The target is a DUF3263 domain-containing protein from Nocardioides.

Target sequence: MEAITEGLTEFDREILELERQWWKYPAAKESAIRERWDISATRYYQLLNVLIDRPEALEYDPMLVRRLHRVRDARRDRRSQDRALST

Starting nanobody, numbered sequentially along its chain: EVQLVESGGGLVQAGESLRLSCAASGSIAGAVKLGWYRQPPGKQREGVAAIYIDGDISYAESVKGRFAISKANAKNTVYLQMNSLRPEDTAVYYCKVSNTGGSYWGQGTQVTVSS

Co-folded model of the target and the binder:
């Protein structure tokens, strides 16, 4: 059976589409998010973080999701290193 | 494209309760954010309570413990239970629904709390 898009909501797909776009200015991305959905950048990224761990997201856009995982993992590694250095 | 109609406002005494309703003309089940806002006399509109698509709920600090937001997806309705009302809660209360197509406002319902 083909990937079932019923596992991703319309909002889930729109998040991935927005991440596919190249954003020259982070503030422009955050303004677009606020204008479109009335949510903060912080909340948007919390929702994105959960979304990219779902198998349906990987199936929908494997290259994007793998890239987003790599960016998140790099940030987590830096955060862990910073905590260890500040003990 | 989503029409919202607030109801349940009125004049009440301090310490009393009110329940506001916001009936939507379309489904709210997939909404990114469902919120209540208020505009006190002579002041800017401010956020009161919100439900997000992941089920998380937020409140303005001034209403925590007194107000409760909820929804009934089957009735396409958002609610605001307002307990222990104070005169400073006097405002026009607005419902807002944000979905993938955009954000939509109701016309508001007046809540007046007298001492």
């Amino acid at each position: 059976m083909e990937a079932i898009t019923e596992g991703l909501t319309e909002f889930d797909r729109e998040i991935l589409e927005l991440e596919r776009q190249w954003w020259k200015y982070p503030a422009a991305k955050e303004s677009a998010i606020r204008e479109r959905w009335d949510i903060s950048a912080t909340r948007y990224y919390q929702l994105l973080n959960v979304l990219i761990d779902r198998p349906e997201a990987l199936e929908y856009d494997p290259m994007l999701v793998r890239r987003l995982h790599r960016v998140r993992d790099a940030r987590r590694d830096r955060r862990s290193q910073d905590r260890a250095l500040s003990t | 494209e989503v029409q919202l109609v607030e109801s349940g406002g009125g004049l009440v005494q301090a310490g009393e309760s009110l329940r506001l309703s916001c009936a939507a003309s379309g489904s709210i089940a997939g909404a990114v954010k469902l919120g209540w806002y208020r505009q006190p006399p002579g002041k800017q509109r401010e956020g009161v309570a919100a439900i997000y698509i992941d089920g998380d709920i937020s409140y303005a600090e001034s209403v925590k413990g007194r107000f409760a937001i909820s929804k009934a997806n089957a009735k396409n309705t958002v609610y605001l239970q307002m307990n222990s009302l104070r005169p400073e809660d006097t405002a026009v209360y607005y419902c807002k629904v944000s979905n993938t197509g955009g954000s939509y406002w109701g016309q508001g319902t007046q809540v007046t709390v007298s001492s």

All structures and binding outcomes here are computed, with nothing measured in the laboratory.

The first step puts alanine in place of Gly102, a residue in the binder's CDR3 loop that only grazes the target's Arg36. Predicted affinity falls, and the starting nanobody remains the best design so far. The variant has no reliable binding pose, so contacts cannot explain the loss, but the loop may need a backbone shape that glycine adopts most easily.

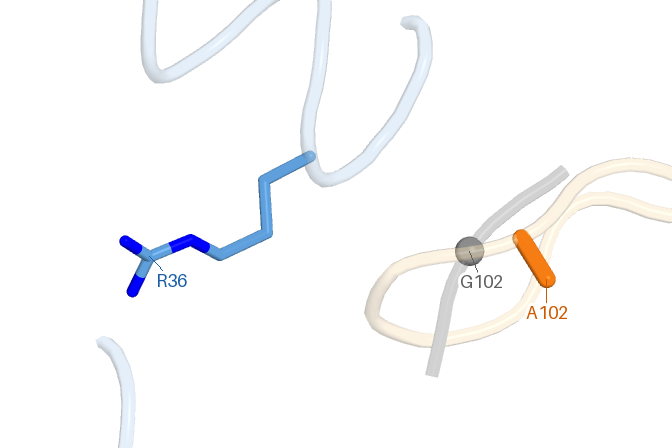
Alanine in place of Gly102 near the target's Arg36, with the old side chain gray, the new one orange and target residues blue. Here and below, any dashes link polar atoms that lie close in one sampled model; a bond that most other predictions lack is treated as absent in the text.

In the binder's CDR2, Tyr52 rests against the target's Ile39 and Arg43. With valine in its place, predicted affinity drops. Valine hardly reaches either residue, and the binder's Asp54 loses contact with the target's Leu47. New hydrogen bonds from CDR3 to the target's Arg36 and Trp37 do not compensate, which suggests that the broad aromatic ring supplies valuable packing.

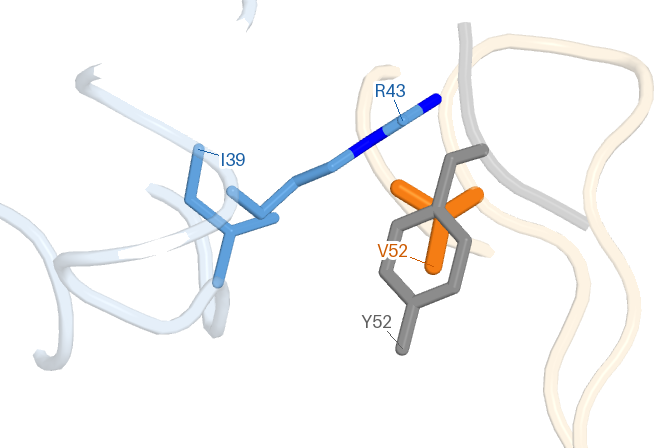
Valine in place of Tyr52, with the target's Ile39 and Arg43.

The next step pairs glycine in place of Tyr52 with tyrosine in place of Lys96, a CDR3 residue that forms a salt bridge with the target's Asp38. Predicted affinity falls sharply, and no dependable pose emerges. Removing the ring and removing the positive charge could each be costly, but their effects cannot be separated here.

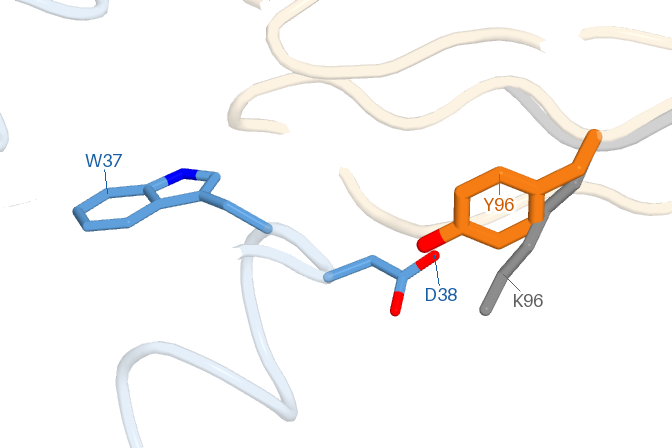
Tyrosine in place of Lys96, laid onto the earlier design's pose, with the target's Trp37 and Asp38.

Two CDR3 mutations follow, threonine in place of Ser98 and lysine in place of Asn99. The serine lightly touches the target's Trp37 and Asp38, and the asparagine brushes its Arg36 and Trp37. Predicted affinity holds about steady, so neither is adopted. Thr98 packs against Trp37 while Lys99 finds no lasting partner, so the changes may be minor or may offset each other.

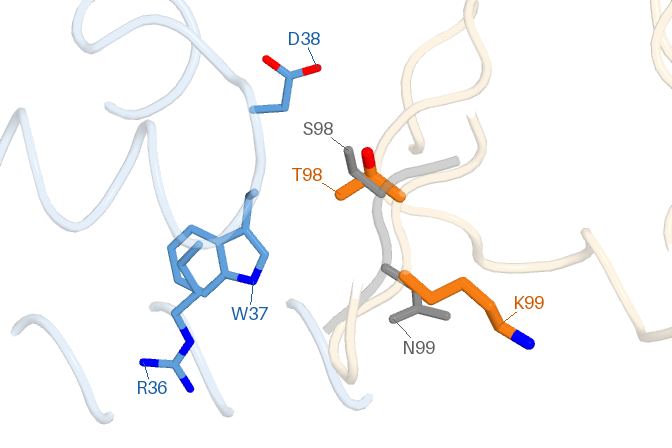
Threonine in place of Ser98 and lysine in place of Asn99, with the target's Arg36, Trp37 and Asp38.

Back in CDR2, tryptophan goes in place of Tyr52, which covers the target's Ile39 and Arg43, and glutamate in place of Asp56, which forms a salt bridge with that arginine. The result is a large fall in predicted affinity, with no convincing pose. Each mutation keeps the chemical class while enlarging the side chain, so either or both may crowd the space around Arg43.

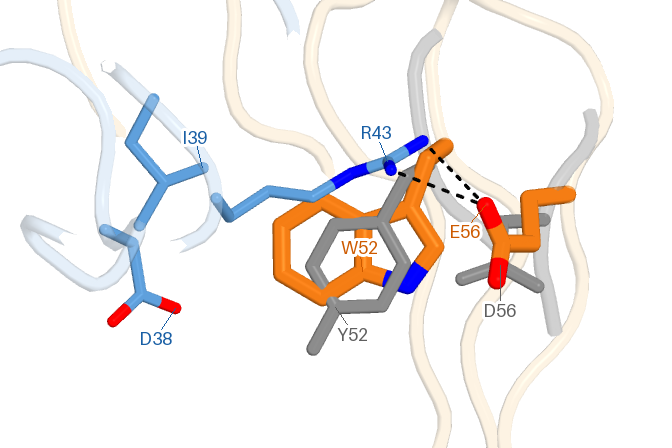
Tryptophan in place of Tyr52 and glutamate in place of Asp56, with the target's Asp38, Ile39 and Arg43.

The binder's Val32, in CDR1, packs against the target's Phe11 and Trp37. Its Thr100, in CDR3, lies against the target's Glu10, Phe11 and Glu14 and hydrogen bonds to Glu10. With isoleucine in place of Val32 and glycine in place of Thr100, predicted affinity plunges and the pose becomes uncertain. Losing the threonine's many contacts is a plausible cause, though the larger isoleucine could also fit poorly.

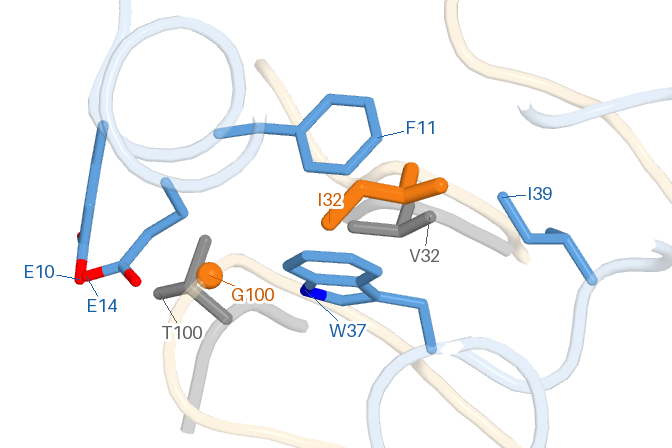
Isoleucine in place of Val32 and glycine in place of Thr100, with the target's Glu10, Phe11, Glu14, Trp37 and Ile39.

Next comes glutamate in place of Ser103, a CDR3 residue in faint contact with the target's Arg36 and Asp38. Predicted affinity falls steeply, and the variant cannot be placed reliably on the target. Although Arg36 might seem a natural partner, the target's Glu35 and Asp38 are also nearby and may repel the added negative charge.

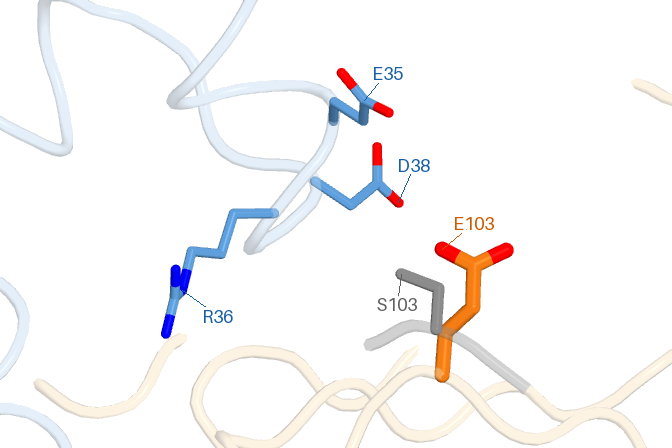
Glutamate in place of Ser103, with the target's Glu35, Arg36 and Asp38.

Serine is then tried in place of the binder's Gly102, at the edge of the target's Arg36. This lowers predicted affinity and leaves the pose unresolved. A small polar side chain thus loses ground just as a small nonpolar one does, pointing to a need for flexibility or space.

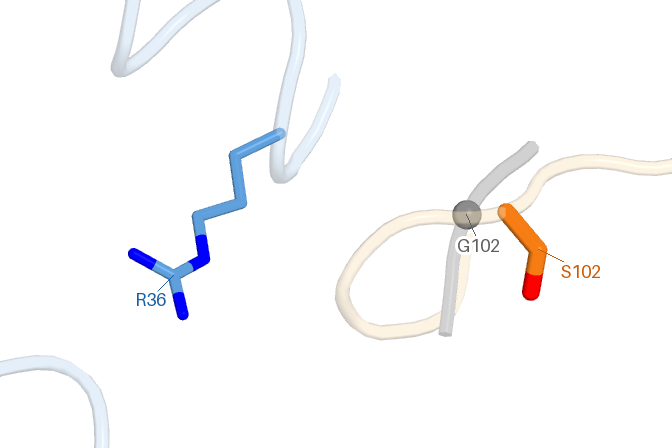
Serine in place of Gly102, with the target's Arg36.

In CDR1, Lys33 packs against the target's Asp38, forms a salt bridge with its side chain and hydrogen bonds to its backbone. Histidine in place of Lys33 brings a severe drop in predicted affinity, and no trustworthy pose is found. Being shorter and mostly uncharged at neutral pH, histidine probably cannot reproduce this grip.

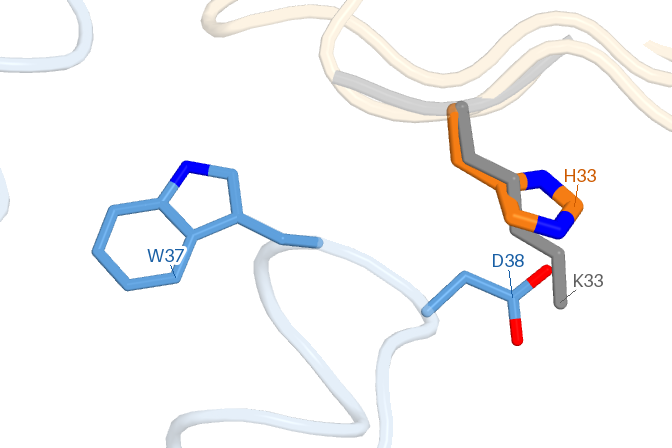
Histidine in place of Lys33, with the target's Trp37 and Asp38.

The following step combines serine in place of Asp54, which sits in CDR2 against the target's Leu47, with threonine in place of Gly102, which skims the target's Arg36. Predicted affinity ends up far lower, again without a credible pose. The earlier results at position 102 make threonine a suspect, but the serine may contribute too.

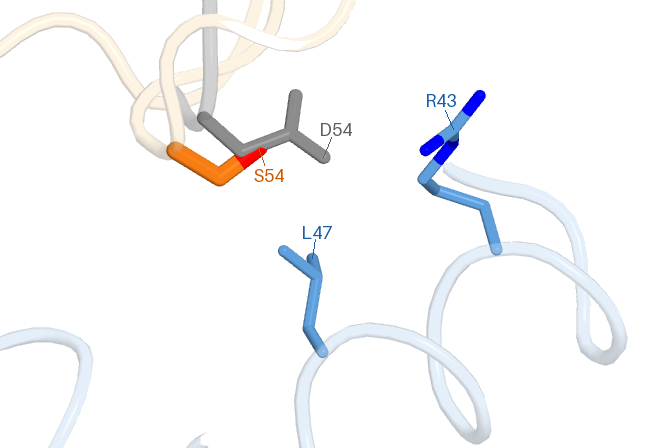
Serine in place of Asp54, with the target's Arg43 and Leu47.

The binder's Gly101, in CDR3, has no consistent contact with the target. With tyrosine in its place, predicted affinity rises, and this variant becomes the best design so far. The ring packs against the target's Glu10. Neighbouring Thr100 gives up its hydrogen bond to Glu10 and its packing on Phe11, but gains a backbone hydrogen bond to the target's Trp37. The added surface and the adjusted loop apparently outweigh those losses.

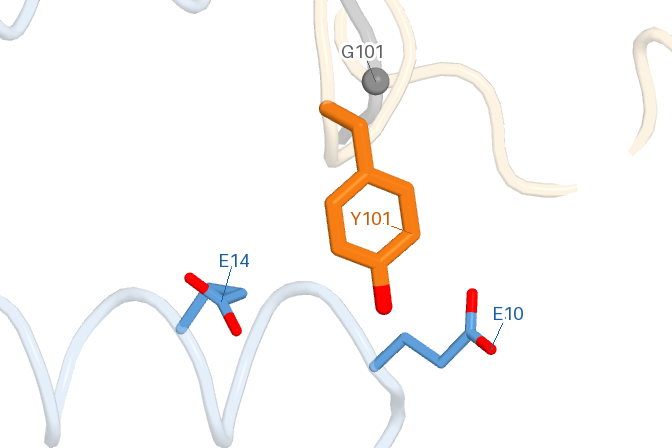
Tyrosine in place of Gly101, with the target's Glu10 and Glu14.

In the design carrying Tyr101, the binder's Asp54 touches the target's Leu47 and also forms a salt bridge with its Arg43. Putting tyrosine in place of Asp54 sends predicted affinity down. The tyrosine keeps the Leu47 contact and hydrogen bonds to the target's Asp12, but the salt bridge is gone. A negative charge near Arg43 seems to be worth more.

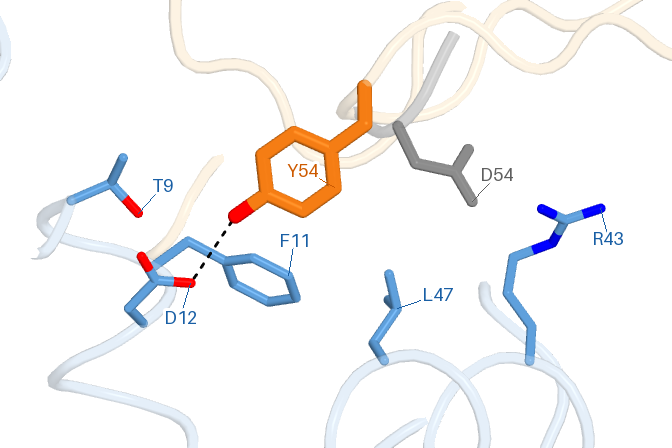
Tyrosine in place of Asp54, with the target's Phe11, Asp12, Arg43 and Leu47.

Arginine is next, in place of Lys33, the CDR1 residue that holds the target's Asp38 by both side chain and backbone. Predicted affinity declines. Arginine makes the same kinds of contact, while the binder's Thr100 trades packing on the target's Glu14 for Phe11. The contacts offer no clear explanation, though the bulkier charged group may fit less comfortably.

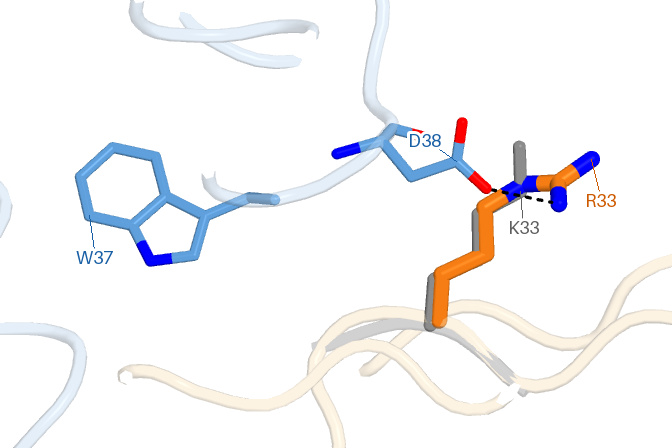
Arginine in place of Lys33, with the target's Trp37 and Asp38.

Another step puts arginine in place of the binder's Asn99, which has only glancing contact with the target's Arg36 and Trp37. Up goes predicted affinity, and Arg99 joins Tyr101 in the best design so far. The arginine itself still scarcely meets the target, but Tyr101 gains a hydrogen bond to the target's Glu14. The benefit may be indirect, through the positioning of CDR3.

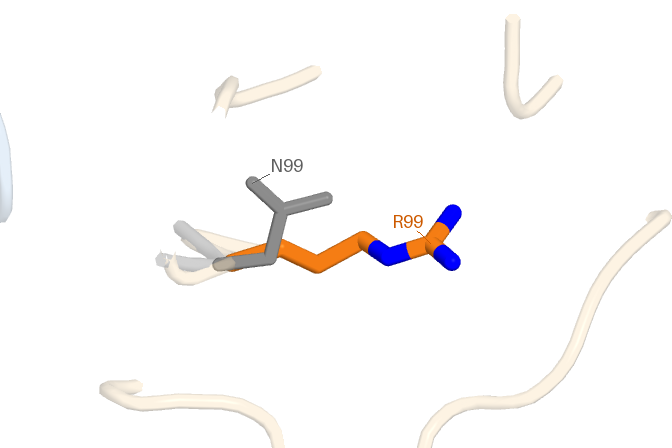
Arginine in place of Asn99, with no target residue close enough to be drawn.

By now the binder's Ser98 packs against the target's Trp37, and its Ser103 has no persistent contact. Alanine in place of Ser98 and leucine in place of Ser103 together raise predicted affinity, and both are carried forward. Ala98 keeps the Trp37 contact, and Leu103 settles against the target's Arg36 and Trp37. Nonpolar groups should suit the tryptophan ring and the arginine's hydrocarbon stem, although neither mutation can be credited alone.

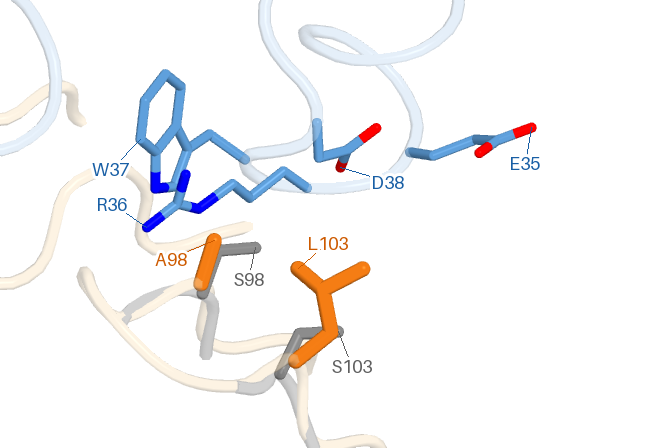
Alanine in place of Ser98 and leucine in place of Ser103, with the target's Glu35, Arg36, Trp37 and Asp38.

The binder's Tyr101 now packs against the target's Glu10 and Glu14 and hydrogen bonds to the latter. With lysine in place of Tyr101, predicted affinity falls. Lysine forms a salt bridge with Glu14, but the ring's packing disappears, and the binder's Leu103 loses its contacts with the target's Arg36 and Trp37. The tyrosine may help seat the whole loop in a way that charge pairing does not.

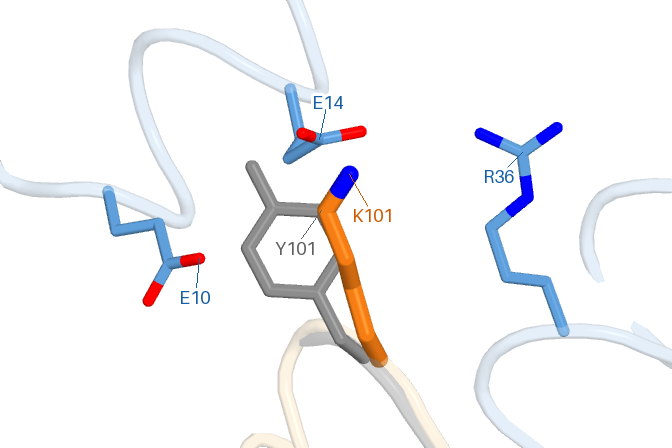
Lysine in place of Tyr101, with the target's Glu10, Glu14 and Arg36.

Serine in place of Tyr101 keeps a hydroxyl group but removes the ring that lies on the target's Glu10 and Glu14. Predicted affinity tumbles. Ser101 makes no stable contact, and the binder's Thr100 loses its backbone hydrogen bond to the target's Trp37. A hydroxyl seems of little use here without the ring's reach and surface.

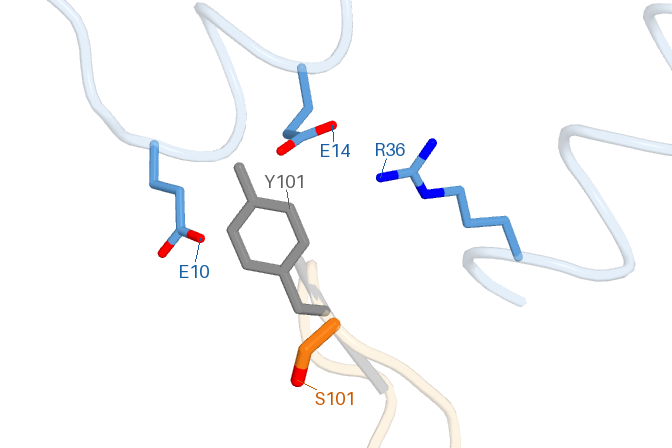
Serine in place of Tyr101, with the target's Glu10, Glu14 and Arg36.

The best design overall carries Ala98, Arg99, Tyr101 and Leu103, all in CDR3. Its predicted affinity is far above that of the starting nanobody, and its interface is modelled with confidence.

Final sequence: EVQLVESGGGLVQAGESLRLSCAASGSIAGAVKLGWYRQPPGKQREGVAAIYIDGDISYAESVKGRFAISKANAKNTVYLQMNSLRPEDTAVYYCKVARTYGLYWGQGTQVTVSS

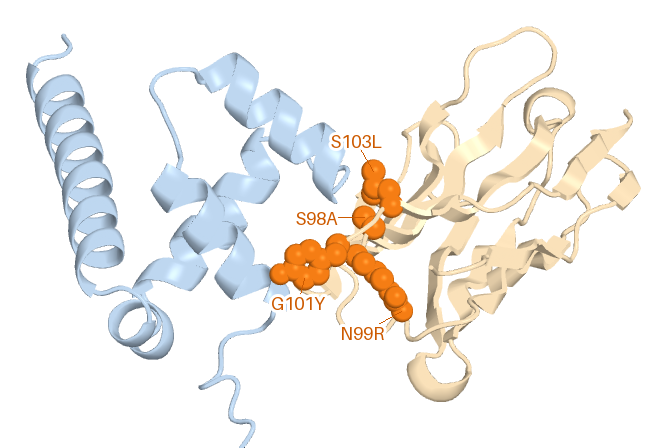
The whole final complex, with the target pale blue, the binder pale orange and the side chains that differ from the start as orange spheres.

The predictions favor a binder that surrounds the target's loop residue Asp38 with lysines at positions 33 and 96 and a hydrogen bond from framework Tyr37. At the target's Ile39, Arg43 and Leu47, they favor the binder's Tyr52 for packing, flanked by the acidic Asp54 and Asp56. The target's Phe11 and Trp37 are met by the binder's nonpolar Val32, Ile53, Ala98 and Leu103. At the target's Glu10 and Glu14, the preferred arrangement is Thr100 beside a tyrosine at 101 that both packs and hydrogen bonds, with Arg99 apparently helping indirectly.

The predictions argue against replacing the binder's Lys33, even with arginine, shrinking Tyr52 or Tyr101, trading Asp54 for tyrosine, adding a side chain at Gly102, or placing an acid at 103. They favor keeping the existing charge pairs and adding packing where CDR3 is only loosely in touch with the target.